# Fitting a helical minibinder to FlaF

The flagellar biosynthesis regulatory protein FlaF of Magnetospirillum poses a problem of mixed chemistry. Its helical binding surface sets leucines, isoleucines and a tyrosine among polar amides and positively charged side chains. A binder must cover the nonpolar groups without stranding the polar ones away from water or a partner. All structures and binding outcomes here are computed, not measured.

Target sequence: MTVNAYDQTQRDMSTGRAVEARALSRCAIALNDAMTSKEPEALYDAVSLNYRLWLLFYSEIEKNQVDLPPQIRNNVIALASYVVSSAPRAFSGETKVLETLININRNIAAGLMETPPGAAKAAPATQPGEQVPFQSTMA

Starting binder, 66 residues: PTRAEELIEELKKLNKKKNKLISEVEELKEKYGDDKKELIEEKEDLIAEKYVKGSKIIAAYFKELN

Computed backbone of the complex, before any changes:
């Protein structure tokens, strides 16, 4: 009877998801605290922690250590690429990038923990276009 | 009026047109800069929206596994 082997595999996968969910949540908290404070050391620590986490995810995908549908695999790779390419702007404290990274981490953590997908961070729909005094050029 | 006075007046008119065109060029340069900034900001919003949507797709997949 091989029930124990299947049980061990399921526990290992569930433990891995919980660990990943907590890591993503911790990164989101650290990023949010750093974004709010704008302290250079806090930004460096939070962005570096998130960067390392996403490189680990990318490495696990490249080694085929996680069996994911192609669409999901490609999305993880794309997100990791975004984390890497946006890192200089995140280190400089750019709010748009930091908010995007926070949302990404929170969304995935929620799915891994089976929490209802919360749009708890409801990003404002529009912000940049309304700051231009477009109406003054009509005169 | 003398011929010299007519030429001076014509030069004044041409200089006035030149200054008006310079002002119009400067206004267009400013508008171009504003339009470019707006397009860059819109691009950045779309990029953020794309990656946040990707994270929601990943989240939905893991939620449905259970």
């Amino acid at each position: 009877m091989t029930v124990n082997a299947y049980d061990q595999t399921q526990r290992d996968m569930s433990t891995g998801r919980a660990v990943e969910a907590r890591a993503l949540s911790r990164c989101a908290i650290a990023l949010n605290d750093a974004m709010t404070s704008k302290e250079p050391e806090a930004l460096y620590d939070a962005v570096s922690l998130n960067y390392r986490l996403w490189l680990l995810f990318y490495s696990e995908i490249e080694k085929n250590q996680v069996d994911l549908p192609p669409q999901i695999r490609n999305n993880v790779i794309a997100l990791a690429s975004y984390v890497v390419s946006s890192a200089p702007r995140a280190f400089s404290g750019e709010t748009k990038v930091l908010e995007t990274l926070i949302n990404i981490n929170r969304n995935i953590a929620a799915g891994l923990m089976e929490t209802p997908p919360g749009a708890a961070k409801a990003a404002p729909a529009t912000q940049p276009g309304e700051q231009v005094p477009f109406q003054s050029t009509m005169a | 009026p003398t011929r010299a006075e007519e030429l001076i007046e014509e030069l004044k008119k041409l200089n006035k047109k030149k200054n008006k065109l310079i002002s119009e060029v400067e206004e267009l340069k400013e508008k171009y800069g504003d339009d470019k900034k707006e397009l860059i900001e819109e691009k950045e919003d779309l990029i953020a929206e794309k990656y946040v949507k990707g994270s929601k797709i990943i989240a939905a997949y893991f939620k449905e596994l259970n």

Each trial applies three swaps to the baseline, the best binder so far. Swapped residues always belong to the binder, and the residues they touch belong to FlaF.

## Trial 1

We put asparagine in place of both Lys36 and Glu44, and methionine in place of Tyr51. Loop residue Lys36 has no lasting contact. On the second helix, Glu44 forms a salt bridge with FlaF's Arg89, and Tyr51 lies against Ala78, Leu79 and Tyr82.

Applied to the starting binder, these swaps strongly favor predicted binding, and all enter the baseline. Met51 keeps the same partners, Asn44 only grazes Arg89, and the pose shifts, bringing binder Ile8 against FlaF's Pro69, Gln71 and Ile72. Flexible methionine may let the helices settle better, though no swap can take sole credit.

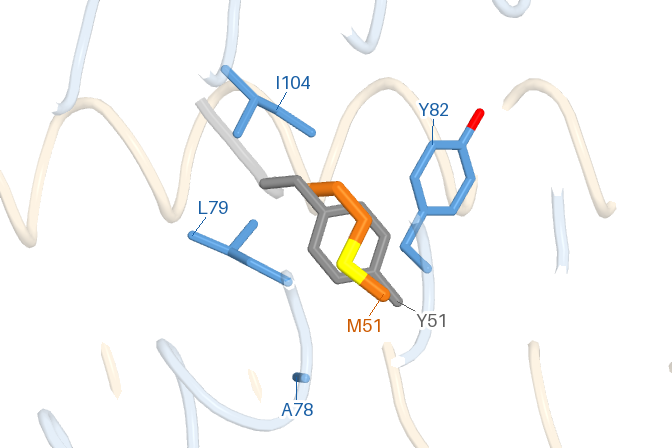
Methionine (orange) in place of Tyr51 (gray), with FlaF's Ala78, Leu79, Tyr82 and Ile104 (blue). Each close-up shows one of several predicted models, with close polar atoms joined by dashes; the description keeps to bonds found in a majority of the models.

## Trial 2

Here methionine goes in place of Asn15, lysine in place of Ala59 and glutamine in place of Phe62. Asn15 hydrogen-bonds to FlaF's Asn75, Ala59 brushes Asn107, Ile108 and Gly111, and Phe62 covers Gly111 and Leu112.

The computed verdict is neutral, so the baseline stays. Met15 trades its hydrogen bond for packing, Lys59 reaches Asn107 and Ala110, and Gln62 loses Leu112. Gains and losses may cancel.

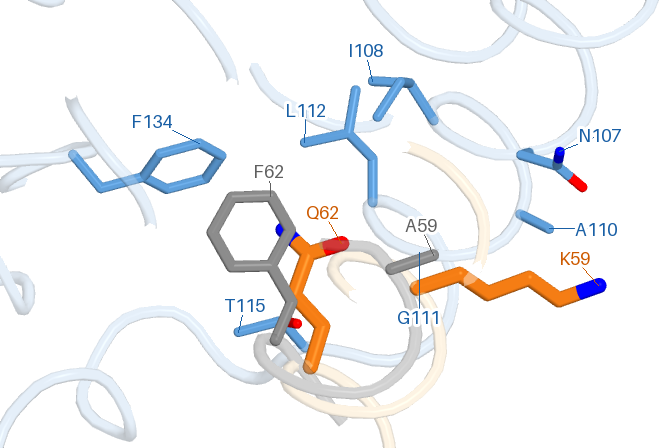
Glutamine in place of Phe62 and lysine in place of Ala59, with FlaF's Asn107, Ala110, Gly111 and Leu112.

## Trial 3

Consider arginine in place of Leu11, glutamine in place of Glu41 and lysine in place of Ser55. Leu11, on the first helix, meets FlaF's Gln71, Ile72 and Asn75, while Glu41 has no regular partner. Ser55 nestles against Leu79, Ile104 and Ile108 and hydrogen-bonds to Asn107.

I'd call this a loser for predicted binding, by a wide margin. No reliable pose emerges, plausibly because two long, charged side chains land where nonpolar surface needs covering.

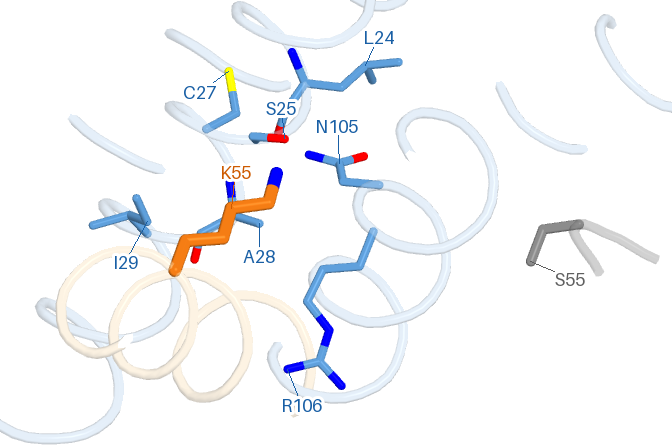
Lysine in place of Ser55, overlaid on the baseline pose, with FlaF's Leu24, Ala28, Asn105 and Arg106.

## Trial 4

We try glutamate in place of Lys12, arginine in place of Met51 and leucine in place of Ala59. Lys12 touches FlaF's Gln71, Met51 covers Ala78, Leu79 and Tyr82, and Ala59 sits near Gly111.

The modelled result is a large loss relative to the baseline. The binder cannot be placed with confidence; burying arginine's charge on a nonpolar patch is one likely cost.

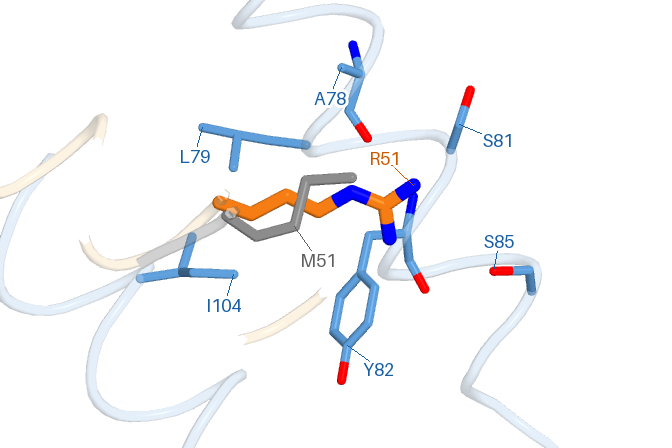
Arginine in place of Met51, overlaid on the baseline pose, with FlaF's Ala78, Leu79 and Tyr82.

## Trial 5

Take isoleucine in place of Leu21, threonine in place of Val52 and glutamate in place of Lys56. Leu21 makes no stable contact, Val52 rests on FlaF's Thr100 and Asn103, and Lys56 lies along Asn107.

Compared with the baseline, this set is predicted to reduce affinity. Thr52 and Glu56 only skim the target, and binder Ser55 loses Leu79. Threonine has valine's shape, but its hydroxyl may be harder to bury than a methyl group.

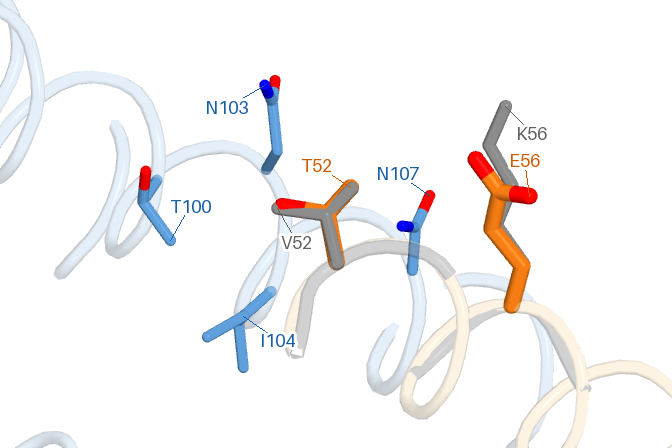
Threonine in place of Val52 and glutamate in place of Lys56, with FlaF's Thr100, Asn103 and Asn107.

## Trial 6

This trial puts glutamate in place of Ser23, methionine in place of Lys29 and phenylalanine in place of Ala48. Only Ala48 consistently touches FlaF, at Tyr82 and Thr100.

Applied to the baseline, the swaps strongly disfavor predicted binding. Phe48 keeps Tyr82 but loses Thr100, and binder Lys18 loses a hydrogen bond to Asn75. The ring probably needs more room than this position offers.

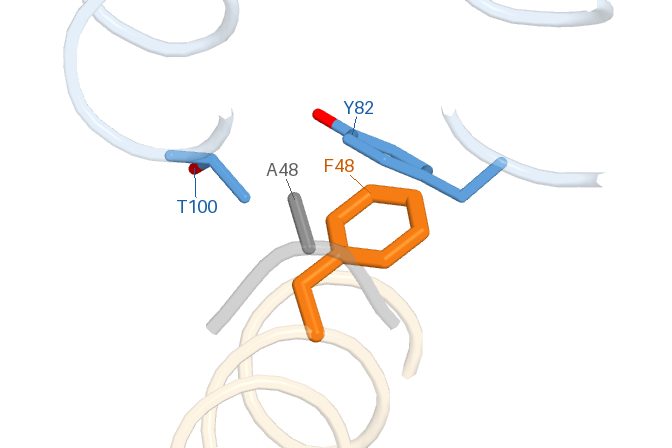
Phenylalanine in place of Ala48, with FlaF's Tyr82 and Thr100.

## Trial 7

Now glutamate goes in place of Asp45, threonine in place of Val52 and phenylalanine in place of Tyr61. Asp45 forms a salt bridge with FlaF's Lys96, Val52 meets Thr100 and Asn103, and Tyr61 covers Pro69 and Ile72.

The computed verdict is unfavorable. Glu45 and Phe61 keep their partners, whereas Thr52 again loosens. That repetition casts suspicion on threonine without isolating it.

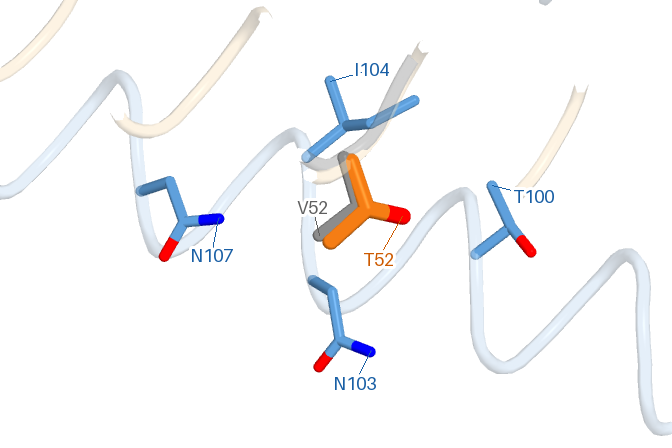
Threonine in place of Val52, with FlaF's Thr100, Asn103, Ile104 and Asn107.

## Trial 8

Consider histidine in place of Asn44, proline in place of Ala48 and glutamate in place of Lys56. Asn44 grazes FlaF's Arg89, Ala48 meets Tyr82 and Thr100, and Lys56 touches Asn107.

I'd call this a heavy loser for predicted binding. No dependable pose is found. Proline lacks the backbone amide hydrogen that helices rely on, so it may distort the binder's main contact helix.

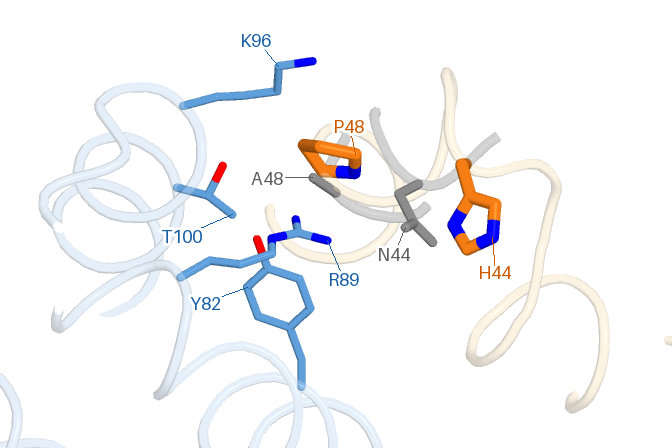
Proline in place of Ala48 and histidine in place of Asn44, with FlaF's Tyr82, Arg89 and Thr100.

## Trial 9

We try lysine in place of both Ala4 and Leu21, and glycine in place of Ala59. The first two have no lasting contacts; Ala59 brushes FlaF's Asn107, Ile108 and Gly111.

The modelled result is a gain over the baseline, and all three swaps carry forward. Their own contacts are unchanged and do not explain it. Elsewhere, binder Glu41 gains a salt bridge to FlaF's Lys96, and binder Asn44 and Ile47 settle on Arg89 and Tyr82, while binder Lys18 and Lys56 lose contacts. A subtle reseating may be responsible.

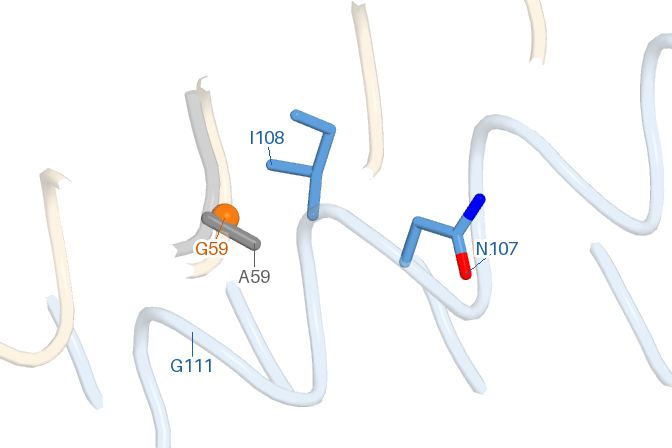
Glycine in place of Ala59, with FlaF's Asn107, Ile108 and Gly111.

## Trial 10

Take isoleucine in place of both Leu11 and Ala48, and glutamate in place of Lys12. Leu11 meets FlaF's Gln71, Ile72 and Asn75, Lys12 touches Gln71, and Ala48 rests on Thr100.

Compared with the new baseline, this set is predicted to reduce affinity sharply. Each position keeps its partners and Ile48 adds Tyr82, but the pose shifts, costing binder Ile8, Asn44 and Ile47 contacts. Bulk at position 48 may wedge the surfaces apart.

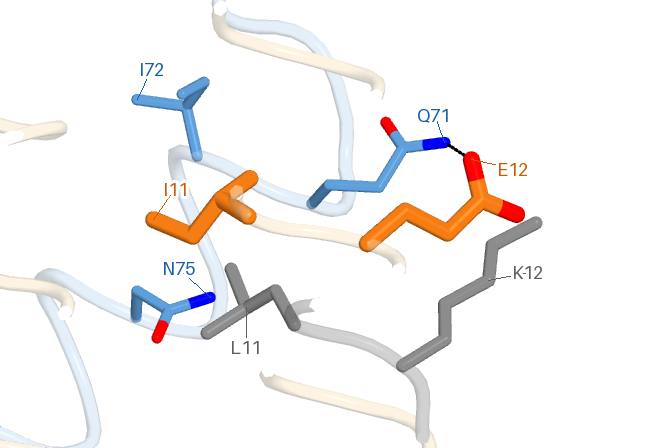
Isoleucine in place of Leu11 and glutamate in place of Lys12, with FlaF's Gln71, Ile72 and Asn75.

## Trial 11

Here asparagine goes in place of Ser55, lysine in place of Gly59 and leucine in place of Phe62. Ser55 bonds to FlaF's Asn107 amid nonpolar neighbors, Gly59 grazes Gly111, and Phe62 covers Leu68, Ile108, Gly111 and Leu112.

Applied to the baseline, the swaps strongly disfavor predicted binding. Asn55 adds a hydrogen bond to Asn103 but loses Ile108, Leu62 loses Leu68, and binder Ala48 and Val52 leave Thr100. Since Lys59 appeared in a neutral variant earlier, crowding at 55 is a reasonable suspect.

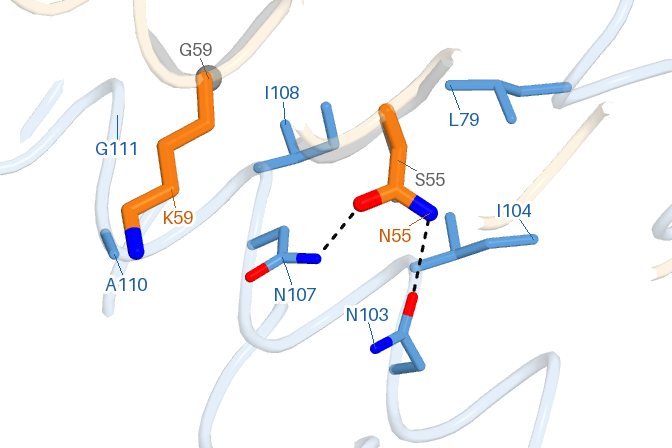
Asparagine in place of Ser55 and lysine in place of Gly59, with FlaF's Leu79, Asn103, Asn107 and Ala110.

## Trial 12

We put isoleucine in place of both Met51 and Leu65, and phenylalanine in place of Ser55. Met51 and Ser55 share FlaF's Leu79 and Ile104, while Leu65 leans on Arg17.

The computed verdict is strongly unfavorable, with no trustworthy pose. An aromatic ring probably overfills serine's space, and branched isoleucine may lack methionine's reach.

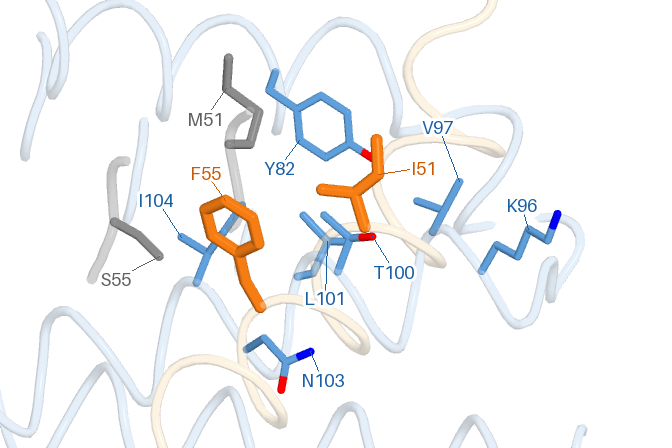
Phenylalanine in place of Ser55 and isoleucine in place of Met51, overlaid on the baseline pose, with FlaF's Tyr82, Thr100 and Ile104.

## Trial 13

Consider alanine in place of Ile47, tryptophan in place of Phe62 and tyrosine in place of Leu65. These positions touch FlaF's Tyr82, the patch around Leu68 and Leu112, and Arg17, respectively.

I'd call this a loser for predicted binding. Ala47 no longer reaches Tyr82, Trp62 exchanges Leu68 for Val76, and Tyr65 leaves Arg17 to hydrogen-bond with Asp67's backbone. Binder Lys63 also loses its backbone bond to Gly111. The new contacts apparently fail to repay those lost.

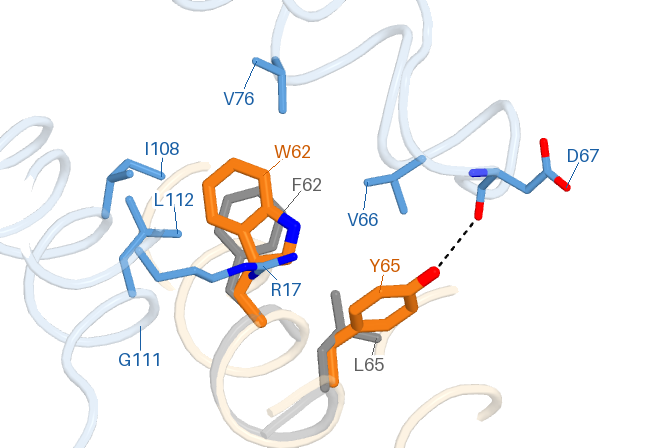
Tryptophan in place of Phe62 and tyrosine in place of Leu65, with FlaF's Arg17, Asp67, Val76 and Leu112.

## Trial 14

Now glutamate goes in place of both Leu11 and Asp45, and methionine in place of Phe62. Leu11 covers FlaF's Ile72 and nearby amides, Asp45 pairs with Lys96, and Phe62 occupies the Leu112 patch.

The modelled result is a large loss relative to the baseline, and the pose is uncertain. As in trial 3, a charge at position 11 may be costly to remove from water.

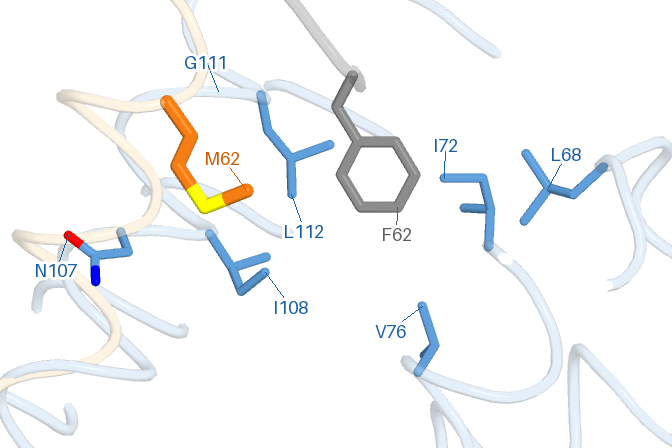
Methionine in place of Phe62, overlaid on the baseline pose, with FlaF's Leu68, Ile108 and Leu112.

## Trial 15

Take glutamine in place of both Asn15 and Leu65, and phenylalanine in place of Glu41. Asn15 hydrogen-bonds to FlaF's Asn75, Leu65 touches Arg17, and Glu41 pairs with Lys96.

Compared with the baseline, this set is expected to reduce affinity greatly. Without a reliable pose the cause is unclear, although phenylalanine cannot maintain the salt bridge.

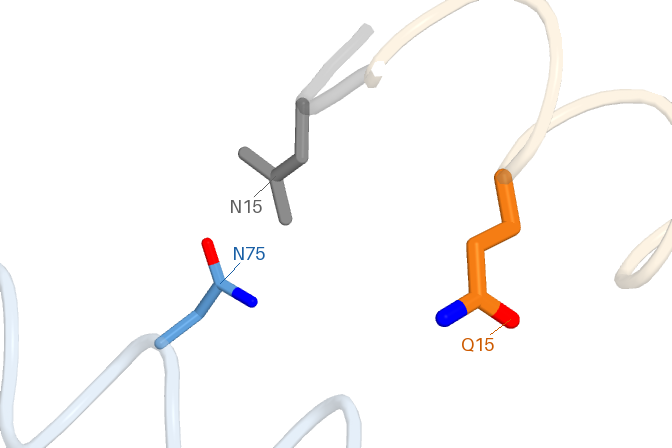
Glutamine in place of Asn15, overlaid on the baseline pose, with FlaF's Asn75.

## Trial 16

We try leucine in place of Asn44, glutamate in place of Lys56 and aspartate in place of Leu65. Asn44 rests on FlaF's Arg89, Lys56 grazes Asn107, and Leu65 meets Arg17.

Applied to the baseline, the swaps strongly disfavor predicted binding. Asp65 gains a salt bridge with Arg17 and Leu44 moves to Tyr82 and Ser85, but binder Glu41 loses Lys96, Met51 loses Ile104, and Val52 loses its backbone bond to Asn107. One new ion pair seemingly cannot offset these scattered losses.

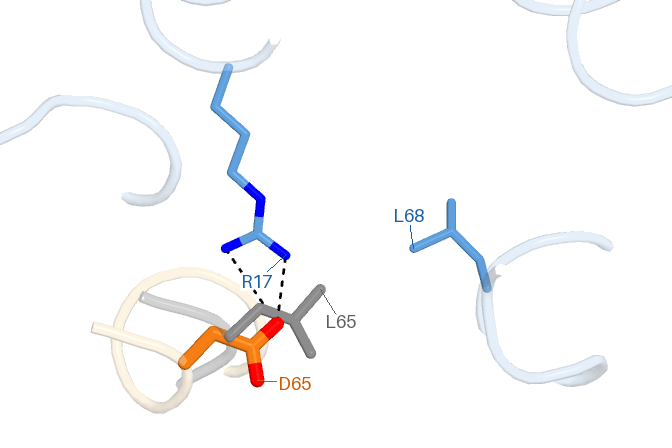
Aspartate in place of Leu65, with FlaF's Arg17 and Leu68.

## Trial 17

Here valine goes in place of Ala48, leucine in place of Tyr61 and alanine in place of Leu65. Ala48 touches FlaF's Thr100, Tyr61 spans Pro69 and Ile72, and Leu65 meets Arg17.

The computed verdict is strongly unfavorable. Val48 keeps Thr100, Leu61 loses Pro69, and Ala65 scarcely reaches Arg17. Binder Ile8, Asn44 and Ile47 lose the same contacts as in trial 10, again suggesting too much bulk at 48.

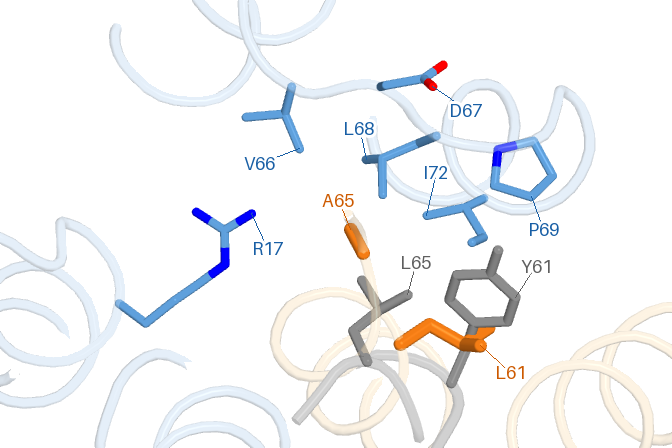
Leucine in place of Tyr61 and alanine in place of Leu65, with FlaF's Arg17, Pro69 and Ile72.

## What FlaF wants from a binder

The best design comes from trial 9 and is predicted to bind far better than the start. It carries Asn36, Asn44 and Met51 from trial 1, plus Lys4, Lys21 and Gly59.

Final binder: PTRKEELIEELKKLNKKKNKKISEVEELKEKYGDDNKELIEEKNDLIAEKMVKGSKIIGAYFKELN

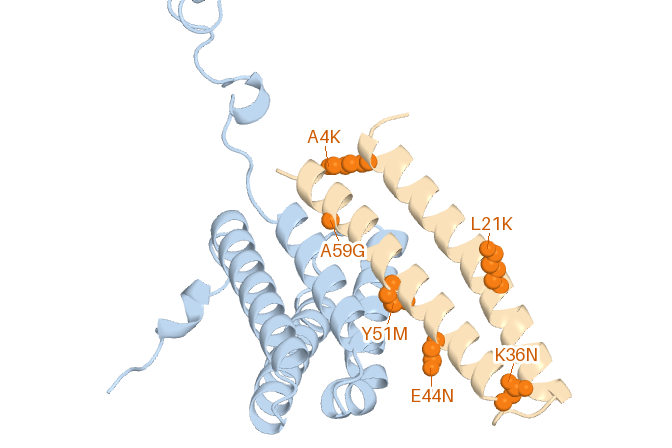
The final complex, with FlaF pale blue, the binder pale orange and side chains that differ from the start as orange spheres.

The predictions favor a largely nonpolar face on the binder's second helix: flexible Met51 over FlaF's Ala78, Leu79, Tyr82 and Ile104, aliphatic Ile47, Val52, Ile58 and Leu65 along its length, and aromatic Tyr61 and Phe62 near FlaF's Pro69 and Leu112. Small residues belong between them, especially Ala48 and the hydrogen-bonding Ser55. From the first helix, Ile8 and Leu11 cover FlaF's Ile72.

Polar partners complete the modelled interface: binder Glu41 and Asp45 pair with FlaF's Lys96, while binder Asn15 and Asn66 hydrogen-bond to FlaF's Asn75 and Arg17. Because the swaps come in groups, rules for single positions remain inferences. Still, the predictions argue against charge at binder positions 11 and 51, larger residues at 48 and 55, threonine at 52, and glutamate at 12 and 56.